# Minibinder mutations against a bacterial cob(I)yrinic acid a,c-diamide adenosyltransferase

Target sequence: MKGLIHIYCGDGKGKTSAALGLAVRAAGRGLKVQVVRFLKNDQSGEVAALVKIPGIRVTSCERSFGFSWNMNQEQKAEAAAYYTELFEKAWKMGGDQDVLVLDELCGAVDLGFVPEELVLAAIGRKPEHLEVVLTGRNPSRRLLELADYVTEMKMIRHPYENGIQARAGIEY

Starting binder sequence: MTKEEFKKAAEELVKYANEIEEYLDGDDMYTLERIHDVMIDEEAINDEELFEEAKRDLKYLKSFL

Co-folded model of the target and the binder:
Amino acid sequence: MKGLIHIYCGDGKGKTSAALGLAVRAAGRGLKVQVVRFLKNDQSGEVAALVKIPGIRVTSCERSFGFSWNMNQEQKAEAAAYYTELFEKAWKMGGDQDVLVLDELCGAVDLGFVPEELVLAAIGRKPEHLEVVLTGRNPSRRLLELADYVTEMKMIRHPYENGIQARAGIEY
Amino acid sequence: MTKEEFKKAAEELVKYANEIEEYLDGDDMYTLERIHDVMIDEEAINDEELFEEAKRDLKYLKSFL
């Protein structure tokens, strides 16, 4: 079965949730899914739930580098090396999977932590069977052109105007 | 919100970024990076679409403070 390329993008909430929902559906049908998370360590509640689902593996992101404006050149190079290696390892392991989810990879590329040319080359050589799902707010035009599905999450309304604070289990 | 009000509010959010980082997902982390870019880059803050988006994002992320 030929695998396709999905991008969930846009300024609205739901990009990660949609990708993880696809992962759950695939695992429920006996497919093997690898979920790789960029720009975030593994402290979120969905990771604890996902690892309990047969067929889903979550690649641990064991480092937090914080924000780029707090980094000197050495720290930026270290972050870039880490995230680039994470992508490379995930892509290599993806050959043994049915679905590879690269959550927030588009942001990692845009921030300069993963070289765009590396991602484009890997996708251009994608194993035919592999379903690939990318997420991130602002994917490059070149990444968008490679995708078979592009779904934009648009923020129409948000409760911040009503003073609602972020809530455990919902926003974080 | 004026551009000067935005910069002041964004500077406050950036000041507390490390304290709220543990509550942010990767999309929120990326979004805060973009707010910082708009705050410091005159070309970005003068782009109407980018500024309007950054204002909405700023209000959302301040909900973590």
């Amino acid at each position: 079965m030929k695998g396709l390329i999905h991008i969930y993008c846009g300024d609205g909430k739901g990009k990660t949730s949609a990708a993880l929902g696809l992962a759950v559906r695939a695992a429920g049908r006996g497919l093997k899914v690898q979920v790789v998370r960029f720009l975030k360590n593994d402290q979120s509640g969905e990771v604890a739930a996902l690892v309990k689902i047969p067929g889903i593996r979550v690649t641990s992101c064991e480092r937090s580098f914080g924000f780029s404006w707090n980094m000197n050149q050495e720290q930026k190079a270290e972050a870039a090396a880490y995230y680039t290696e994470l992508f490379e390892k995930a892509w290599k392991m993806g050959g043994d999977q049915d679905v590879l989810v690269l959550d927030e990879l588009c942001g990692a590329v845009d921030l300069g932590f993963v070289p765009e040319e590396l991602v484009l080359a890997a996708i251009g050589r994608k194993p035919e069977h592999l379903e690939v799902v990318l997420t991130g707010r602002n994917p490059s035009r070149r990444l968008l052109e490679l995708a078979d599905y592009v779904t934009e999450m648009k923020m129409i309304r948000h409760p911040y105007e009503n003073g609602i604070q972020a809530r455990a289990g919902i926003e974080y | 919100m004026t551009k000067e009000e935005f910069k002041k509010a964004a500077e406050e959010l950036v000041k507390y970024a490390n304290e709220i980082e543990e509550y942010l997902d990767g999309d929120d982390m990326y979004t805060l990076e973009r707010i910082h870019d708009v705050m410091i880059d005159e070309e970005a803050i003068n782009d109407e679409e980018l500024f309007e988006e950054a204002k909405r994002d700023l209000k959302y992320l301040k909900s973590f403070l």

All structures here are computed, and whether a mutation helps or harms binding is a prediction that no measurement has confirmed.

## Y23K and E53L

The variant carrying binder mutations Y23K and E53L comes out ahead of the starting design in the prediction. K23 rests against target Y172, as the tyrosine did. On helix 4, E53 formed a salt bridge with target R137 but also sat near the like charge of D11, whereas leucine packs against both. Relieving that repulsion may be worth more than the salt bridge, though this pair alone cannot assign credit. The variant becomes the parent.

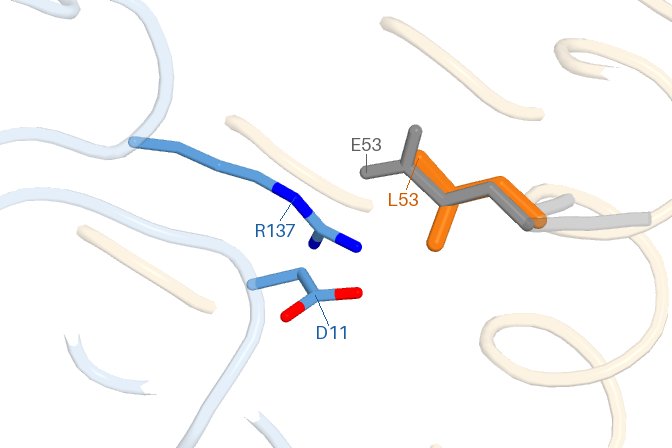
E53L beside target D11 and R137, with the old side chain gray, the new one orange and target residues blue. In every panel, a dashed line is a polar contact in that particular model; the discussion ignores those that don't recur across predictions.

## L32Q, E33Q, Y60F and F64D

Together, L32Q, E33Q, Y60F and F64D come out far behind in the prediction, with no reliable bound structure. In the parent, L32 and E33 lie against target F67 and W69, and E33 hydrogen-bonds to S68. Binder Y60 hydrogen-bonds to target K13, while F64 packs on A166 and Y172. Making hydrophobic positions polar on both helices 2 and 4 is a plausible cause.

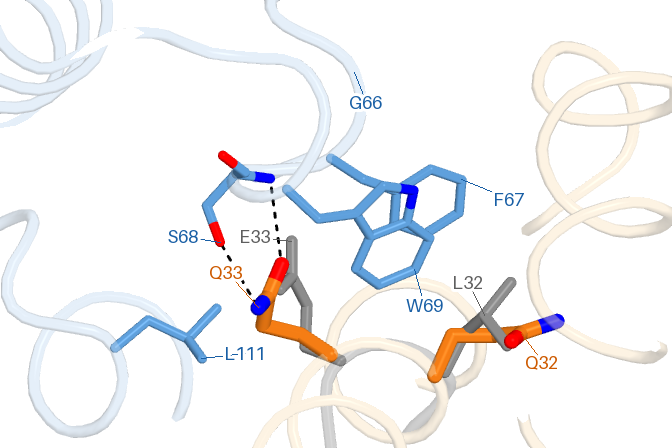
E33Q and L32Q with target G66, F67, S68, W69 and L111.

## V14R, K23G, Y30K and H36S

The prediction puts V14R, K23G, Y30K and H36S far behind the parent, and no dependable pose emerges. Binder V14 and H36 normally contact target W69, and K23 contacts Y172. The Y30 ring sits among target G107, D110, L111 and R137, hydrogen-bonding to D110 and N138. Lysine would remove the ring and bring positive charge near R137, but any of these mutations could contribute.

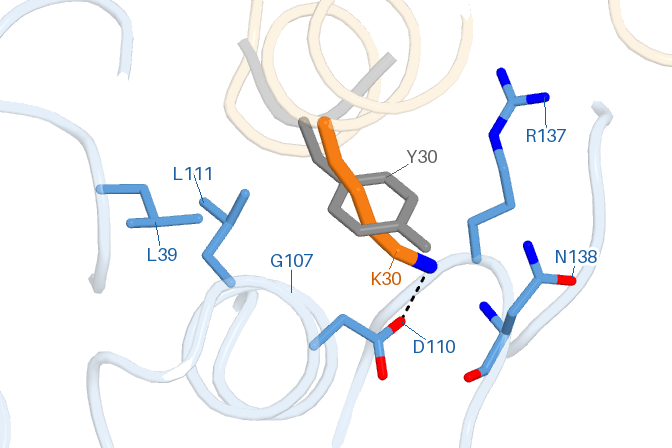
Y30K with target L39, G107, D110, L111, R137 and N138.

## K23Y

Restoring tyrosine with K23Y comes out about level in the prediction, so the parent keeps lysine. Either residue packs against target Y172, and the aromatic ring brings no evident advantage. This reversal suggests that E53L supplied the earlier gain.

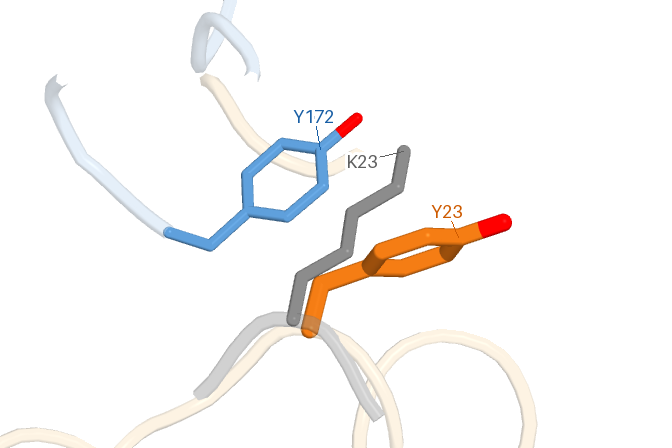
K23Y next to target Y172.

## V14W

V14W comes out behind in the prediction. Tryptophan on helix 1 still touches target W69, but binder A17 loses its contact with that ring, and L53 loses its contact with target R137. The larger side chain may disturb a fit that compact valine allows.

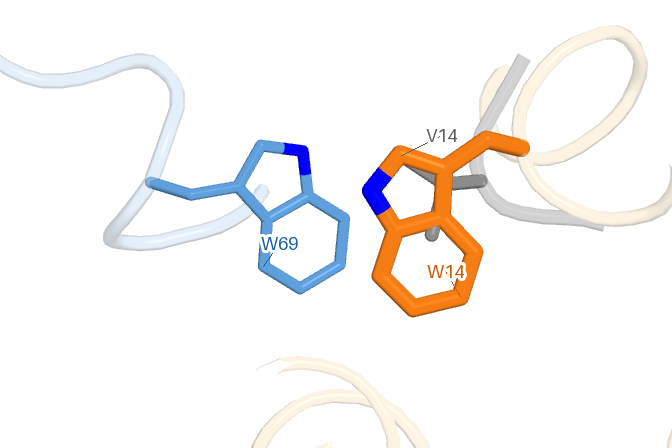
V14W next to target W69.

## L32I

With L32I, the prediction is essentially unchanged, and leucine stays. Isoleucine packs on the same target rings, F67 and W69, consistent with this patch accepting either aliphatic shape. Other contacts shift, including loss of the hydrogen bond from binder Y60 to target K13, without an apparent net cost.

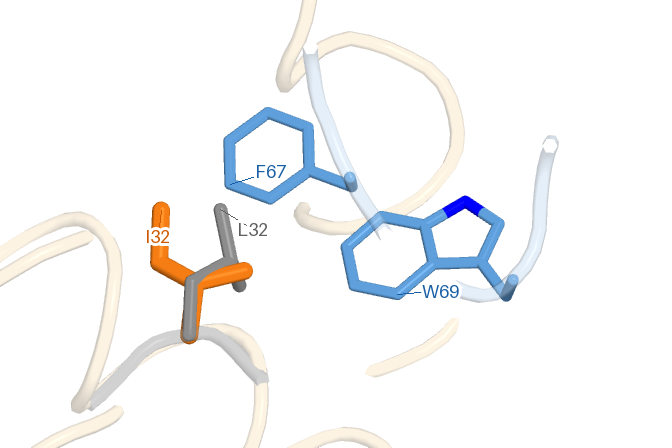
L32I against target F67 and W69.

## E22Q and F64N

Pairing E22Q with F64N leaves the variant behind in the prediction. The backbone hydrogen bond between binder position 22 and target K40 disappears, and Q22 only grazes N41 and S64. N64 gives up phenylalanine's packing on target A166 and Y172 and merely brushes H158. Binder N18 gains hydrogen bonds to target W69 and N70, but these apparently cannot compensate.

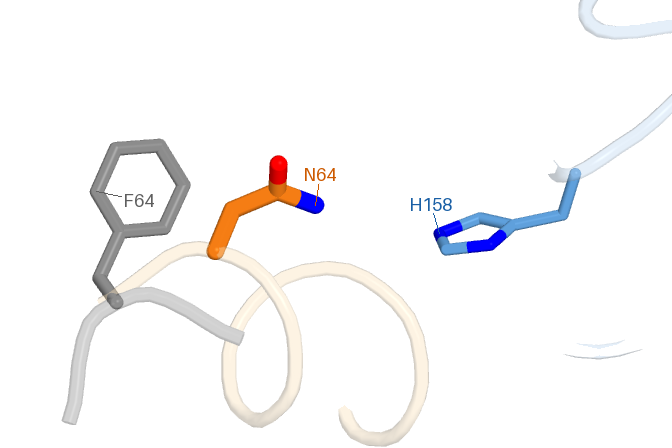
F64N near target H158, with the old binder laid onto the new pose.

## E22D and L32H

E22D and L32H together come out behind the parent in the prediction. D22 loses the backbone hydrogen bond to target K40. H32 still meets target F67 and W69, although a polar ring may suit them less well than leucine. Binder R34 also loses its salt bridge to target D110 and lies near the like charge of R137, so several explanations remain open.

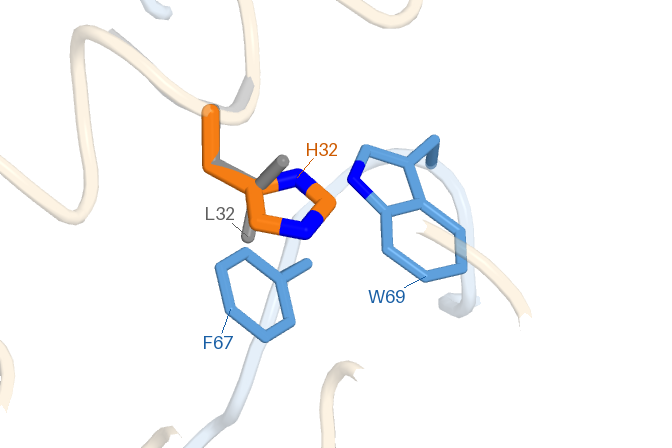
L32H against target F67 and W69.

## S63F

In the prediction, S63F comes out ahead. Serine, near the end of helix 4, packed on target Q165 and made a backbone-to-backbone hydrogen bond with A166. Phenylalanine keeps both and extends the packing to H158, P159, Y160, I164, A166 and E171. Covering more of this surface probably explains the gain, which comes even though binder E22 loses its bond to target K40. S63F is carried into the parent.

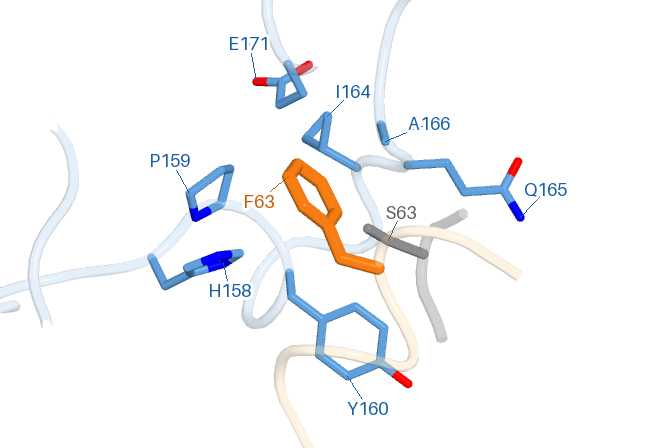
S63F among target H158, P159, Y160, I164, Q165, A166 and E171.

## A17N, E21R, D27I and L65F

The combination of A17N, E21R, D27I and L65F falls far behind in the prediction and yields no credible complex. In the parent, A17 fits against target F67 and W69, E21 hydrogen-bonds to S64, and D27 forms salt bridges with K15 and R137. Binder L65 has little contact. Removing acidic groups from a face that meets basic target residues could be costly, as could crowding position 17.

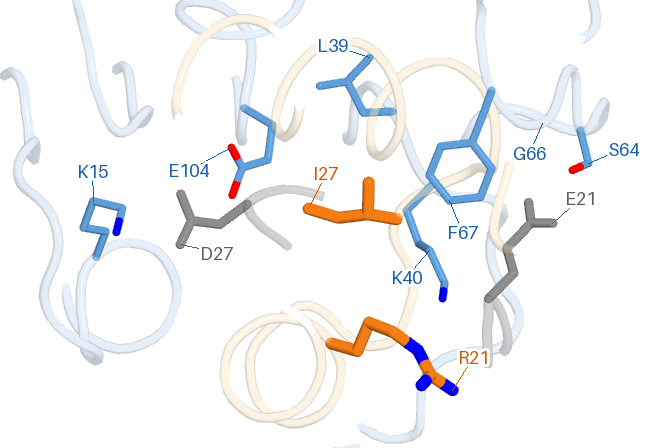
D27I and E21R with target K15, L39, K40, S64, G66, F67 and E104, with the variant laid onto the earlier design's pose.

## H36Y

H36Y comes out behind the parent in the prediction. Both rings pack against target W69. Elsewhere, binder D27 loses its salt bridge to target R137 and Y60 leaves E161, while binder D25 and Y60 gain polar contacts with target K13. These mixed changes do not clearly explain the result.

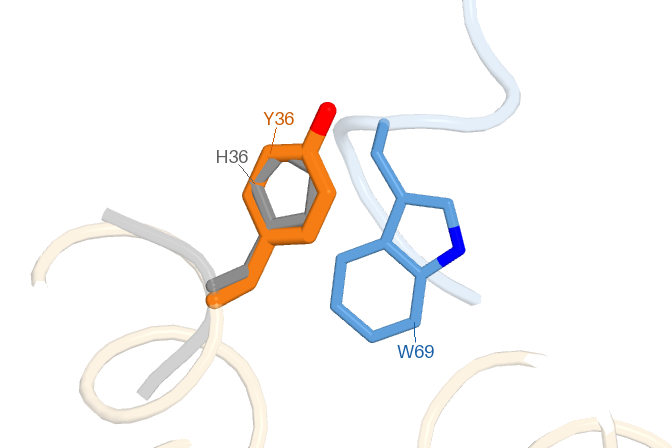
H36Y next to target W69.

## K59L and F64R

With K59L and F64R, the design comes out far behind in the prediction. L59 keeps the packing on target Y160 but cannot form lysine's salt bridge with E161. R64 trades packing on target A166 for a hydrogen bond to the backbone of E171, and binder K23 loses touch with target Y172. As with F64N, a polar contact may be a poor substitute for the phenyl ring, though neither mutation is isolated.

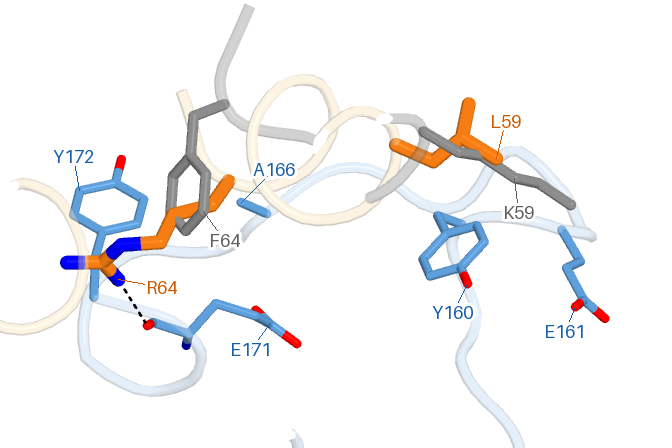
F64R and K59L with target Y160, E161, A166, E171 and Y172.

## Y30H, R34I, Y60T and F63T

The prediction places Y30H, R34I, Y60T and F63T ahead, and this variant becomes the parent. H30 preserves tyrosine's packing on target G107, D110, L111 and R137 and its hydrogen bond to D110. I34 exchanges arginine's salt bridge with D110 for packing on R137, removing a positive charge near that target arginine.

On helix 4, T60 still contacts target M155, H158 and Y160 but gives up E161. T63 covers less surface than phenylalanine, yet keeps the backbone bond with target A166 and adds a backbone hydrogen bond involving Q165. Binder R56 also bonds to the backbone of target M155. Smaller side chains may let this helix settle better, but no single mutation can be credited. Binder K59 loses its salt bridge to target E161 here too, suggesting that this bridge is dispensable.

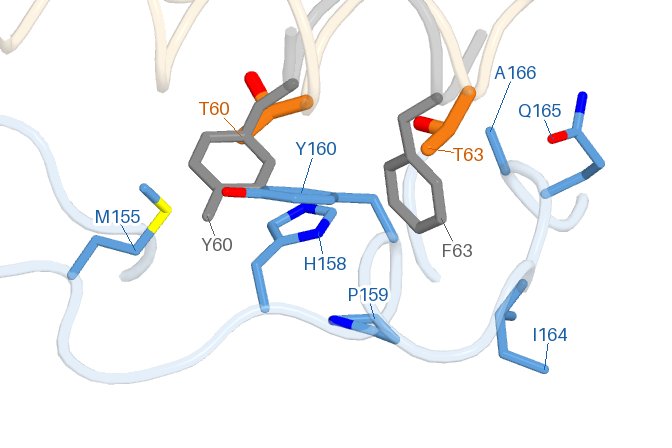
F63T and Y60T with target M155, H158, P159, Y160, I164, Q165 and A166.

## E21D, I34Y, T60V and F64M

Combining E21D, I34Y, T60V and F64M puts the variant behind in the prediction. The shorter D21 forms a salt bridge with target K40 in place of the hydrogen bond to S64 and packing on F67. Y34 scarcely reaches target R137, while V60 retains threonine's neighbors. M64 holds target A166 but loses E171 and Y172. Reduced packing at several sites may outweigh the new salt bridge.

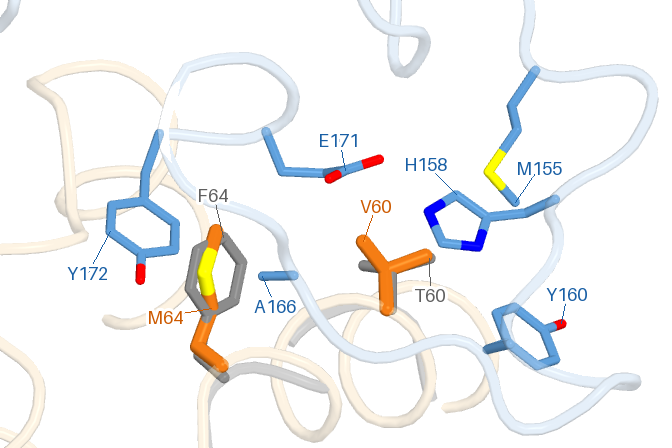
T60V and F64M with target M155, H158, Y160, A166, E171 and Y172.

## E21I, K23L, L32F and L65M

A variant with E21I, K23L, L32F and L65M comes out far behind in the prediction. I21 stays against target F67 but cannot hydrogen-bond to S64, and binder T63 loses its bond with target Q165. L23, F32 and M65 keep their predecessors' contacts. The lost hydrogen bonds or extra bulk at position 32 may matter, but the contacts hardly explain so large a drop.

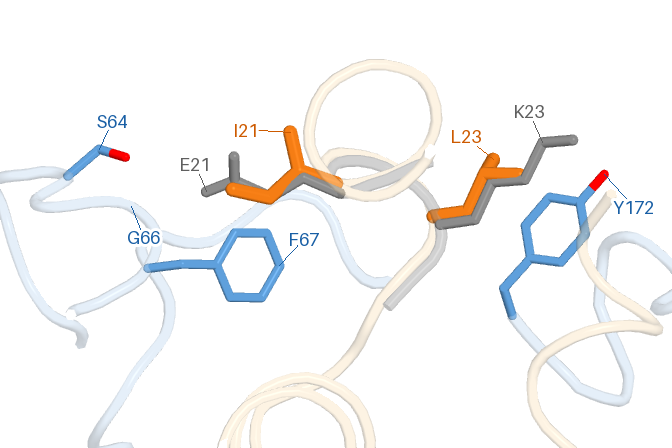
E21I and K23L with target S64, G66, F67 and Y172.

## H30Y and F64Q

H30Y with F64Q lands far behind the parent in the prediction. Y30 keeps histidine's contacts and adds packing and a hydrogen bond with target N138. Q64 loses target E171 and only skims A166 and Y172. Since earlier parents accommodated Y30, losing F64 is the likelier cause, although tyrosine could behave differently in this background.

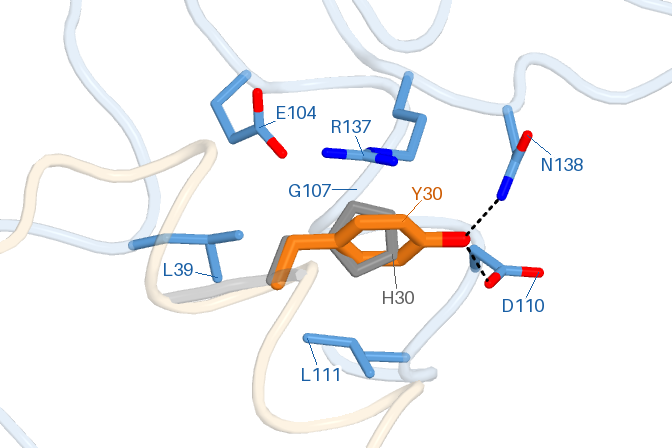
H30Y with target L39, E104, G107, D110, L111, R137 and N138.

## L32K

On its own, L32K comes out far behind in the prediction, with no trustworthy binding pose. Leucine packed against target F67 and W69, and lysine would introduce a charge that is probably costly to bury there. Alongside the neutral L32I result, this points to a need for hydrophobic packing at position 32.

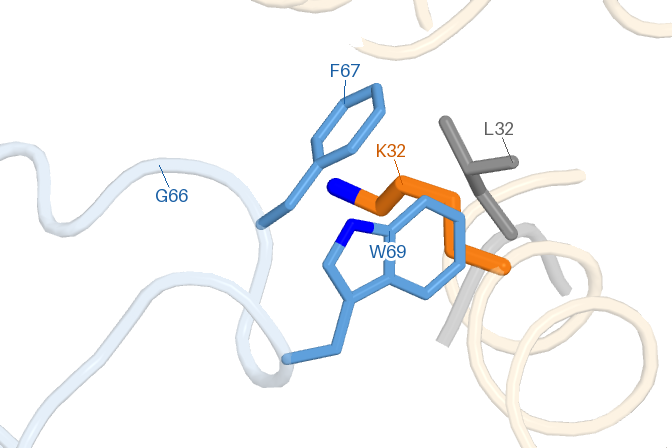
L32K with target G66, F67 and W69.

## The resulting design

The best design is the parent established by Y30H, R34I, Y60T and F63T. It differs from the start by Y23K, Y30H, R34I, E53L, Y60T and S63T, and comes out far ahead of it in the prediction, with a confidently modelled interface.

Final binder sequence: MTKEEFKKAAEELVKYANEIEEKLDGDDMHTLEIIHDVMIDEEAINDEELFELAKRDLKTLKTFL

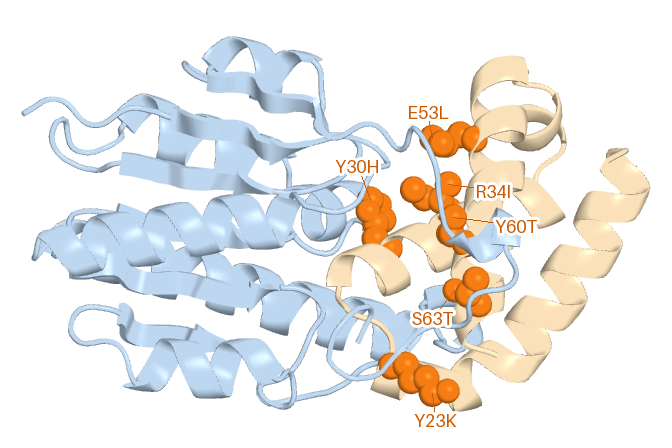
The whole final complex, with the target pale blue, the binder pale orange and side chains that differ from the start as orange spheres.

## What the target wants from a binder

Against target F67 and W69, the predictions favor compact packing from binder V14, A17, L32 and H36, with E21 and E33 hydrogen-bonding to target S64 and S68. Position 32 accepts leucine or isoleucine. Avoid lysine there, and avoid enlarging V14 to tryptophan or H36 to tyrosine.

Around target D110 and R137, the favored designs place a hydrogen-bonding ring, histidine or tyrosine, at binder position 30, and the best has isoleucine at 34. They keep binder D27 and D57 paired with target K15 and R137. Near target D11, leucine appears preferable to glutamate at binder position 53.

Along the target stretch from M155 to Y172, the predictions favor keeping the backbone bond from binder position 63 to A166. Phenylalanine improves on serine there, and threonine works in the best combination, alongside T60. Binder position 23 accepts lysine or tyrosine. Keep binder F64 against target A166 and Y172: every variant replacing it falls behind in the prediction, although each also carries other mutations.